Mutations in a minibinder against a bacterial acyltransferase

A tryptophan in a short helix near the C-terminus is the most distinctive residue of this site on the target, a bacterial acyltransferase. Around it lie phenylalanines, leucines and valines, with several charged residues at the margins. All structures and outcomes here were computed, and none was measured in an assay.

Target sequence: MKIIFNSNKLTKKGAKVGLLSIIGDVKIEARNLSGLNIGEECSLGKVEIALHDKVTIGNRVVLNDGVVLLTASHSLSDPKWRHKKSPISIGDYAWIATNSIILPGVTIGKGAVVGAGAVVREDIPDYAIVTGNPAKIVENRNRTDTLDYSPVLFNAPFEAWVGKKI

Starting binder, 90 residues: SVEEVRRKLEELAEKLAEEVKKDGKLTFDDVVKFVKEVGLIPEDPYADLFLQRDNYILMLKLKTKKGKVLALIRVDAKEGKGRVKSFVEQ

Predicted structure:
Amino acid sequence: MKIIFNSNKLTKKGAKVGLLSIIGDVKIEARNLSGLNIGEECSLGKVEIALHDKVTIGNRVVLNDGVVLLTASHSLSDPKWRHKKSPISIGDYAWIATNSIILPGVTIGKGAVVGAGAVVREDIPDYAIVTGNPAKIVENRNRTDTLDYSPVLFNAPFEAWVGKKI
Amino acid sequence: SVEEVRRKLEELAEKLAEEVKKDGKLTFDDVVKFVKEVGLIPEDPYADLFLQRDNYILMLKLKTKKGKVLALIRVDAKEGKGRVKSFVEQ
């Protein structure tokens, strides 16, 4: 099963990946994957992760194609330009749309939506919707707090539904 | 209705869980039997049953009057408990 195969590849390298998470063609820059934790029923597309600090992804999270998670950078004001590492945390039901970039140390709240192409430099509250570079909260719009879907049902590749007749 | 589909899926999850308690395992033939018993109508190709970390995972595609339902059912093989994880009707 492709769902199991990709998850197993990550866990063999030290990641924790929850049940039913669909892991696409991810590119991970890391010595090992022990800092990567992905919850249950997530859907990750062609995502790039610079895993220099922990990345924690909750349950039923969607990361579309082209999403980039960065856990290391350099401070503009550091005269020695030293490497600065900070973790990323992504809450349950968060939806990070195509080609968005999440900078080191950012926490994405439960149910939050990051619009396509956004660059997120600061924490995003639960259920907030953000867009742009830098990402800004869309005023007077919050996502419903009654989210009850599984991304798996919407991101099953064609081969994953190759089943038996009854 | 959504409530009728939910009730039938919950009944299916319970029957699958009872089968695991009885036999220690769950087969695709069990799925075929119980889907028919609870009155769900499959859409072909319709199902995949697999084991992941002591959980039987059932992915279902069903016909309804409105179109179709996609469903996920998990049965904990150690405790023999079934749960409808999610479904969507279109």
């Amino acid at each position: 099963m492709k769902i199991i195969f990709n998850s197993n590849k990550l866990t063999k390298k030290g990641a924790k990946v929850g049940l039913l998470s669909i892991i696409g063609d991810v590119k991970i820059e890391a010595r090992n994957l022990s800092g990567l934790n992905i919850g249950e029923e997530c859907s990750l597309g062609k995502v790039e992760i610079a895993l220099h600090d922990k990345v924690t992804i909750g349950n039923r999270v969607v990361l579309n194609d082209g999403v980039v998670l960065l856990t290391a950078s350099h401070s503009l004001s550091d005269p020695k330009w030293r490497h600065k590492k900070s973790p990323i945390s992504i809450g349950d039901y968060a939806w990070i749309a195509t080609n968005s970039i999440i900078l080191p140390g950012v926490t994405i709240g439960k149910g939050a939506v990051v619009g396509a192409g956004a660059v997120v430099r600061e924490d995003i509250p639960d259920y907030a919707i953000v867009t742009g570079n830098p990402a800004k909260i869309v005023e007077n719009r919050n996502r419903t707090d009654t989210l009850d879907y599984s991304p798996v049902l919407f991101n099953a590749p064609f081969e994953a539904w190759v089943g038996k007749k009854i | 209705s959504v409530e009728e589909v939910r009730r039938k899926l919950e009944e299916l999850a319970e029957k699958l869980a009872e089968e695991v308690k009885k036999d220690g395992k769950l087969t695709f033939d069990d799925v075929v039997k119980f889907v028919k018993e609870v009155g769900l109508i499959p859409e072909d190709p319709y199902a995949d049953l697999f084991l992941q970390r002591d959980n039987y995972i059932l992915m279902l595609k069903l016909k309804t009057k409105k179109g179709k339902v996609l469903a996920l059912i998990r049965v904990d093989a150690k405790e023999g408990k079934g749960r409808v994880k999610s479904f969507v009707e279109q």

Each variant was made from the best design so far, called the baseline, and compared with it. Mutations always refer to the binder.

1. The F28D+P42F variant was predicted to bind far less tightly than the baseline, the starting design. F28, in the second helix, had rested against target K164, while loop residue P42 had no lasting target contact. The variant could not be placed reliably on the target. Losing an aromatic contact or a loop-stiffening proline could be responsible, but the two were not separated.

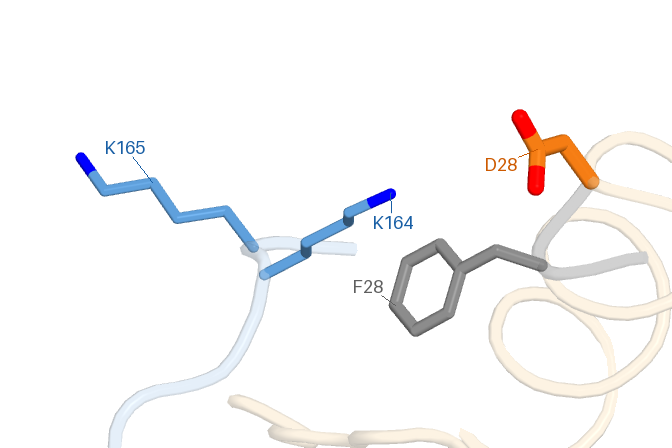
F28D, overlaid on the earlier pose near target K164 and K165, with the old side chain gray, the new one orange and target residues blue. Throughout, dashed lines are the polar contacts of just the one model drawn; the text goes by what most predictions agree on, which may be fewer bonds.

2. With M59I, the binder was expected to hold the target more loosely. M59, in the second strand, had lain against target I3 and W161, and the variant's pose was uncertain. The shorter, branched isoleucine may have fitted poorly in this particular arrangement of the interface.

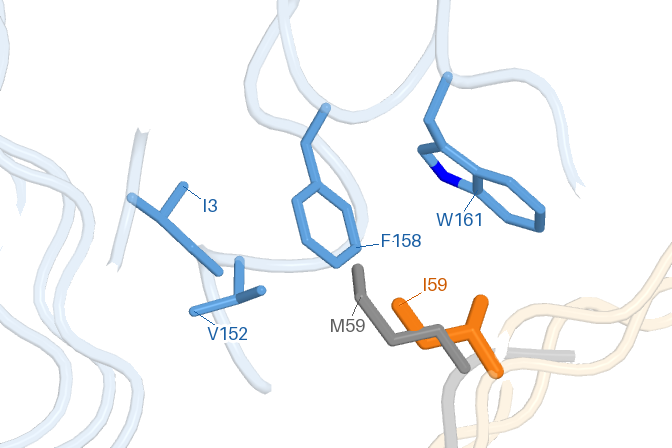
M59I, shown with target I3, V152, F158 and W161.

3. E14K+F50I did essentially nothing to predicted binding. Position 14, in the first helix, made no steady contact with either charge. In the first strand, F50 had touched target M1 and I4, whereas isoleucine reached only I4, suggesting that a smaller nonpolar group sufficed in this pose.

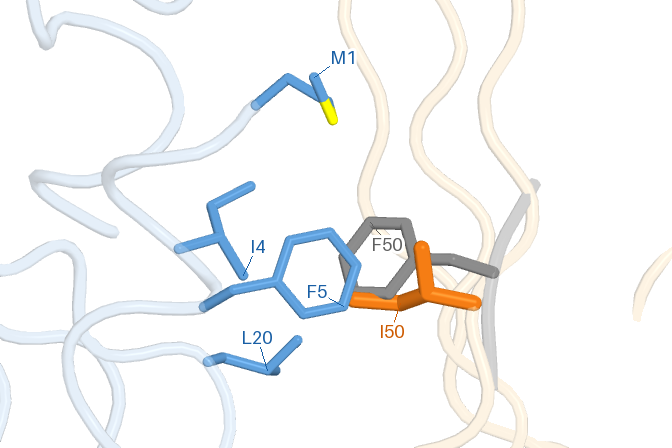
F50I, shown with target M1, I4, F5 and L20.

4. The D48K substitution was neutral with respect to predicted affinity. D48, in the first strand, had only grazed target M1. The longer lysine lay against M1 and W161, but the added contact brought no clear benefit, and the starting design remained the baseline.

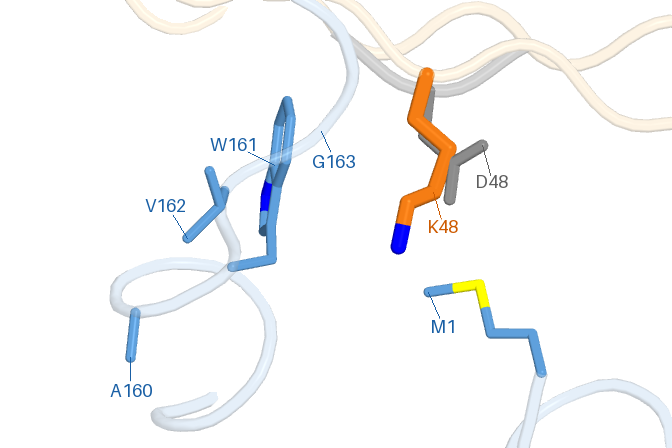
D48K, shown with target M1 and A160 through G163.

5. Once V32W was made, the modelled interaction was strengthened. Both side chains at this second-helix position met I166, the target's last residue. With tryptophan, binder D44 also contacted I166 and hydrogen-bonded to its backbone, and binder P45 reached target V162. The larger ring may have helped seat the target's tail against the neighboring binder loop. V32W was carried forward.

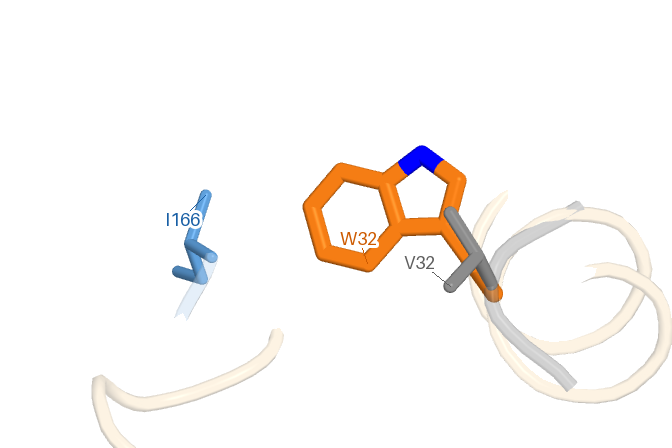
V32W, shown with target I166.

6. The F28E+D44S+L51V variant was predicted to bind less tightly than the baseline. E28 gave up the contact with target K164, and S44 lost its hold on I166, including the hydrogen bond. Position 51 still only brushed target I4. Binder P45 and Y46 also lost contacts along target V162 to K164, and binder K85 came near the like-charged target R60. A loosened grip on the tail was a plausible cause, though no single mutation could be blamed.

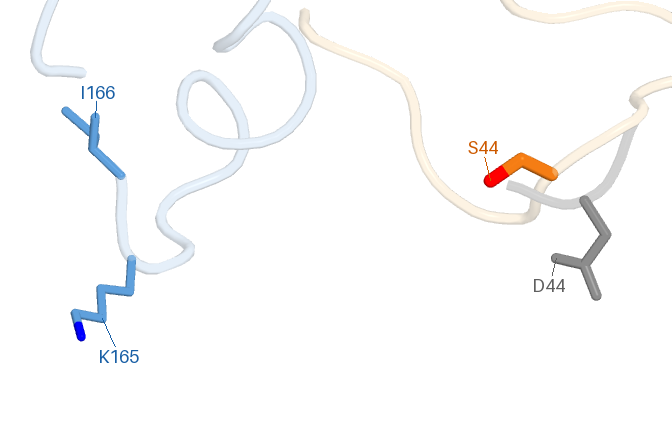
D44S, shown with target K165 and I166.

7. With Q52L+K85S, the binder was expected to hold the target more tightly. Q52, in the first strand, had touched target L19 and hydrogen-bonded to the backbone of L20. Leucine surrendered that bond but met both F5 and L19, a suitably nonpolar pair. In the fourth strand, S85 replaced the lysine's salt bridge to target E41 with a hydrogen bond and kept a backbone hydrogen bond to R60. Contacts along the tail also rearranged. Better nonpolar packing, less positive charge beside R60, or both may have helped. Both mutations entered the baseline.

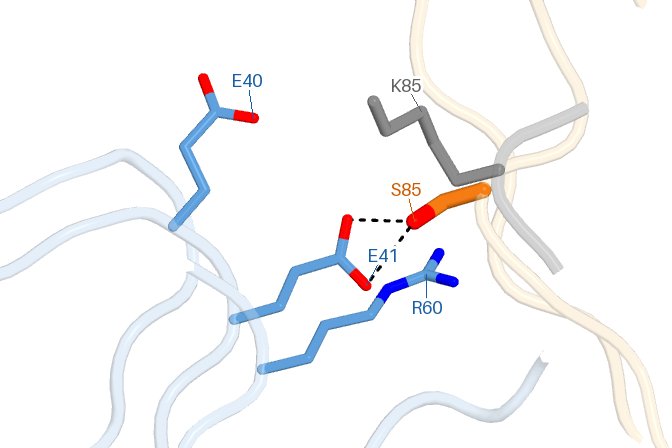
K85S, shown with target E40, E41 and R60.

8. Y46N+M59I+F87K improved predicted binding, and the pose shifted. Loop residue Y46 had lain against target K164 and K165, whereas asparagine only skimmed I166. I59 kept the methionine's contacts with F158 and W161 and exchanged M1 and F5 for I166. In the fourth strand, F87 had scarcely reached target L153. Lysine lay along L153 and F154, hydrogen-bonded to the L153 backbone and formed a salt bridge with E159, using both its hydrocarbon stem and its charged tip.

Elsewhere, binder D48 paired with target K2 and binder K61 engaged I166, while F28 and W32 lost their tail contacts. Since M59I alone had been unfavorable in variant 2, its effect seemed to depend on context, or was outweighed here. All three mutations were carried forward.

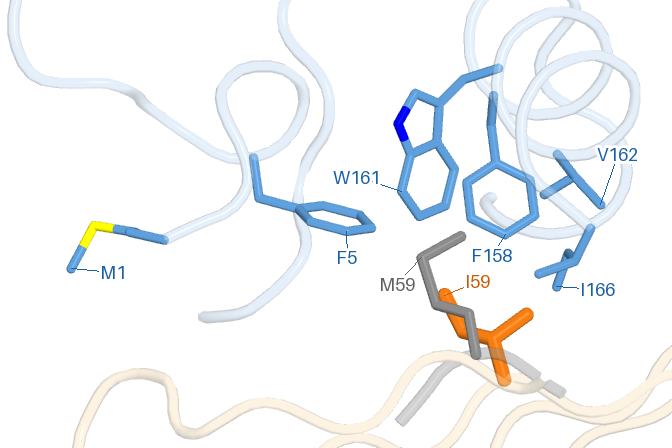
M59I, shown with target M1, F5, F158, W161, V162 and I166.

9. The K87Y substitution greatly reduced predicted affinity. Tyrosine made only glancing contact with target L153, losing the backbone hydrogen bond, the F154 contact and the E159 salt bridge. The pose moved, and binder D48 and F50 parted from target K2. Like the original phenylalanine, this ring engaged the patch poorly, which supported a role for lysine's flexibility and charge.

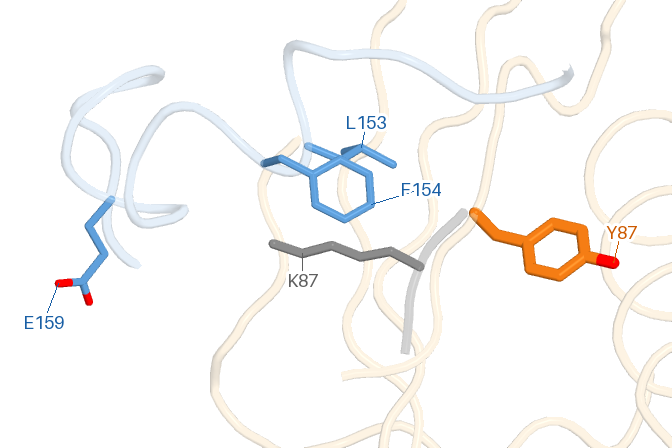
K87Y, shown with target L153, F154 and E159.

10. Once I57W was made, the modelled interaction was severely undermined. I57, in the second strand, had sat against target L20, and no dependable pose emerged with tryptophan. The ring was probably too bulky for the space between the binder's sheet and that target loop.

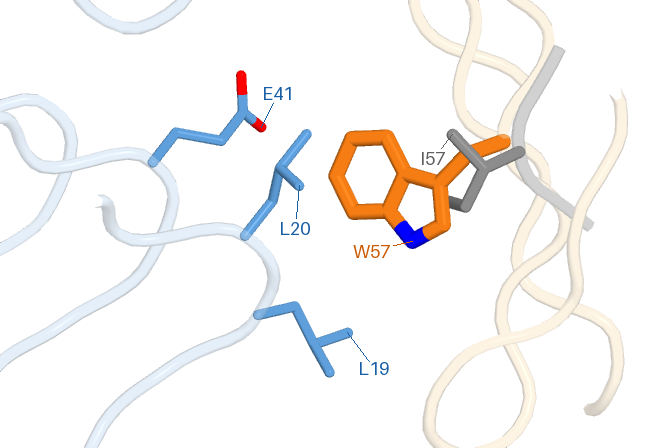
I57W, shown with target L19, L20 and E41.

11. The A47E+R74F variant was predicted to bind far less tightly than the baseline. Loop position 47 lost a marginal contact with target I166. R74, in the third strand, had formed salt bridges with target E40 and E41; phenylalanine touched L20 and E41 but could not offset their acidic neighborhood's charge. Binder R83 took over the salt bridges, while L52 lost target F5 and I59 and K61 lost contacts with I166. Removing R74 was the likelier cause, although it was not tested alone.

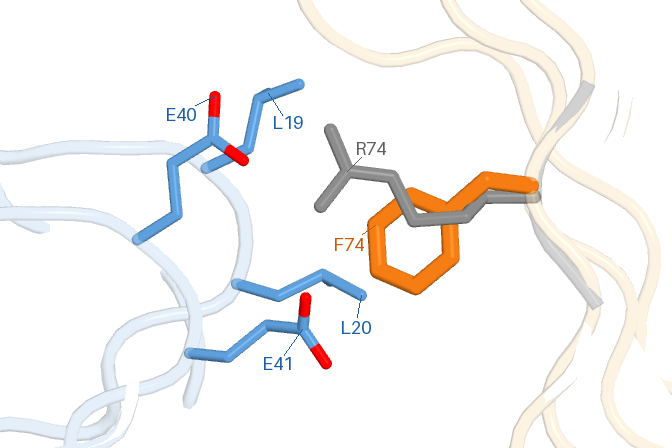
R74F, shown with target L19, L20, E40 and E41.

12. With K61R, the binder was expected to hold the target far more loosely. K61, in the second strand, had touched target I166 and hydrogen-bonded to its backbone. The variant had no well-defined placement despite retaining the charge. Arginine's broader head may not have fitted, but the contacts did not explain so large an effect.

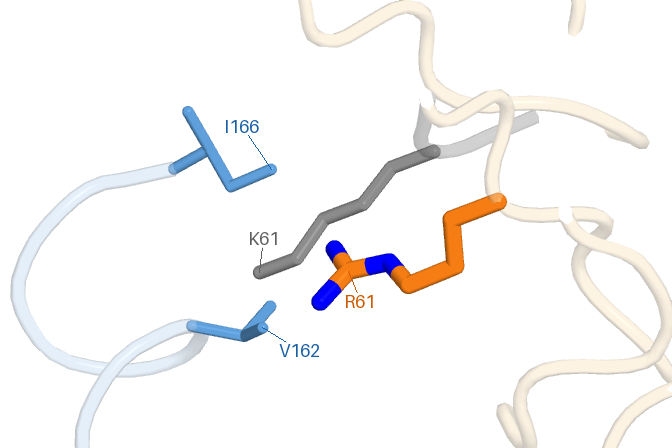
K61R, overlaid on the earlier pose near target V162 and I166.

13. I59Y+R83E sharply reduced predicted binding. I59 had nestled against target F158, W161 and I166, while R83, in the fourth strand, had stood near target R60. Glutamate might have relieved that repulsion, yet the variant could not be positioned with confidence. A large, hydroxyl-bearing tyrosine may have crowded the nonpolar cluster, though either mutation could have contributed.

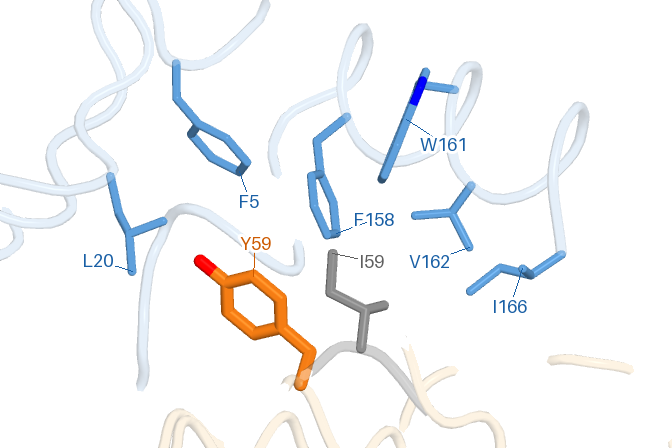
I59Y, overlaid on the earlier pose near target F5, L20, F158, W161, V162 and I166.

14. The R53W+R83Q substitutions greatly lowered predicted affinity. Loop residue R53 had hydrogen-bonded to target S7 and the V17 backbone while lying along L19. Q83 removed the positive charge near target R60, but the model found no convincing pose. Tryptophan probably could not reproduce arginine's reach and hydrogen bonding, although its effect was not isolated.

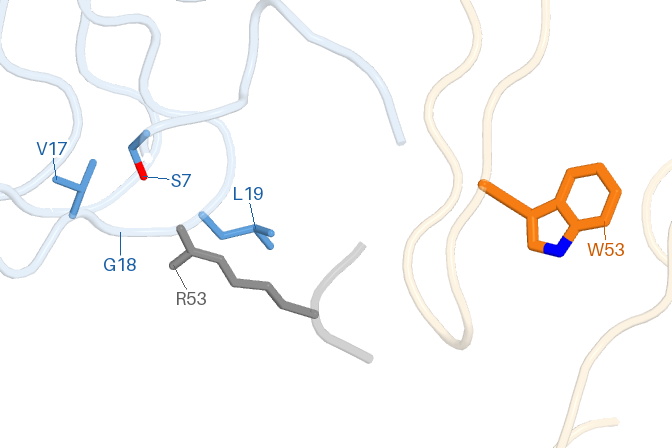
R53W, overlaid on the earlier pose near target S7, V17, G18 and L19.

15. Once D44N+R53M was made, the modelled interaction was badly weakened, and the pose was again unresolved. D44 had been only lightly in contact with target I166. Methionine could in principle cover target L19 but could not donate the side-chain hydrogen bonds of R53. With variant 14, this pointed to a need for arginine's polar head, though both variants carried a second mutation.

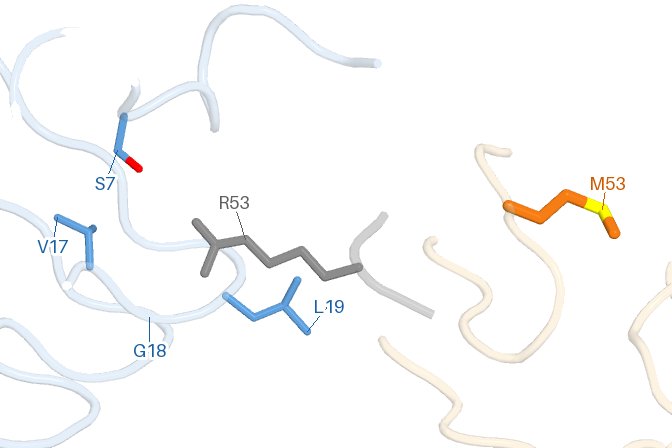
R53M, overlaid on the earlier pose near target S7, V17, G18 and L19.

16. The D48K variant was predicted to bind more tightly than the baseline. D48 had formed salt bridges with target K2 and K165 and touched W161. Lysine gave up those bridges and lay against W161 and V162. Binder F50 gained W161 and I59 gained V162, while I59 and K61 released I166. Closer nonpolar packing apparently outweighed the lost charge pairs. The same mutation had been neutral in variant 4, so the benefit probably depended on the intervening mutations and altered pose. It was retained.

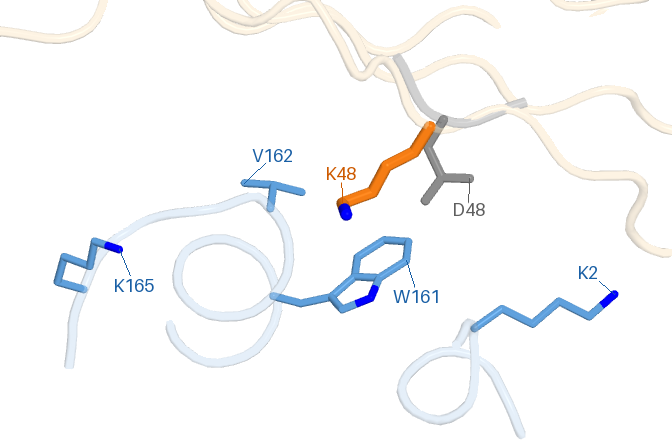
D48K, shown with target K2, W161, V162 and K165.

The best design overall was variant 16, carrying V32W+Y46N+D48K+Q52L+M59I+K85S+F87K. Its predicted binding was far better than that of the starting design, and its interface was modelled with confidence.

Final sequence: SVEEVRRKLEELAEKLAEEVKKDGKLTFDDVWKFVKEVGLIPEDPNAKLFLLRDNYILILKLKTKKGKVLALIRVDAKEGKGRVSSKVEQ

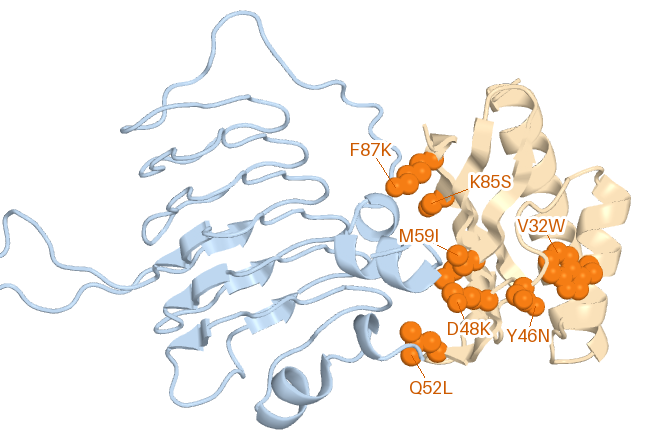
The whole final complex, with the target pale blue, the binder pale orange and side chains that differ from the start as orange spheres.

For this target, the predictions favored a binder sheet that covered the nonpolar surface with mostly aliphatic side chains. Binder I59 and the stem of K48 met target W161 and V162, with I59 also reaching F158. Binder F50 and L52 covered target F5, L52 and I57 met L19 and L20 respectively, and L70 and L72 lay against L153. At the rim, the favored side chains were long and basic: K87 for target E159 and the L153 backbone, R53 for the V17 backbone, and R74 for E40 and E41. A small polar residue at binder position 85 was compatible with target R60.

The predictions disfavored tryptophan at binder position 57, tyrosine at 87 and arginine at 61, as well as combinations that put tyrosine at 59 or removed R53 or R74. Contacts with the target's last few residues came and went as designs improved, making them a less dependable anchor. A mutation that was neutral or unfavorable in one background could be worth revisiting after the pose changed.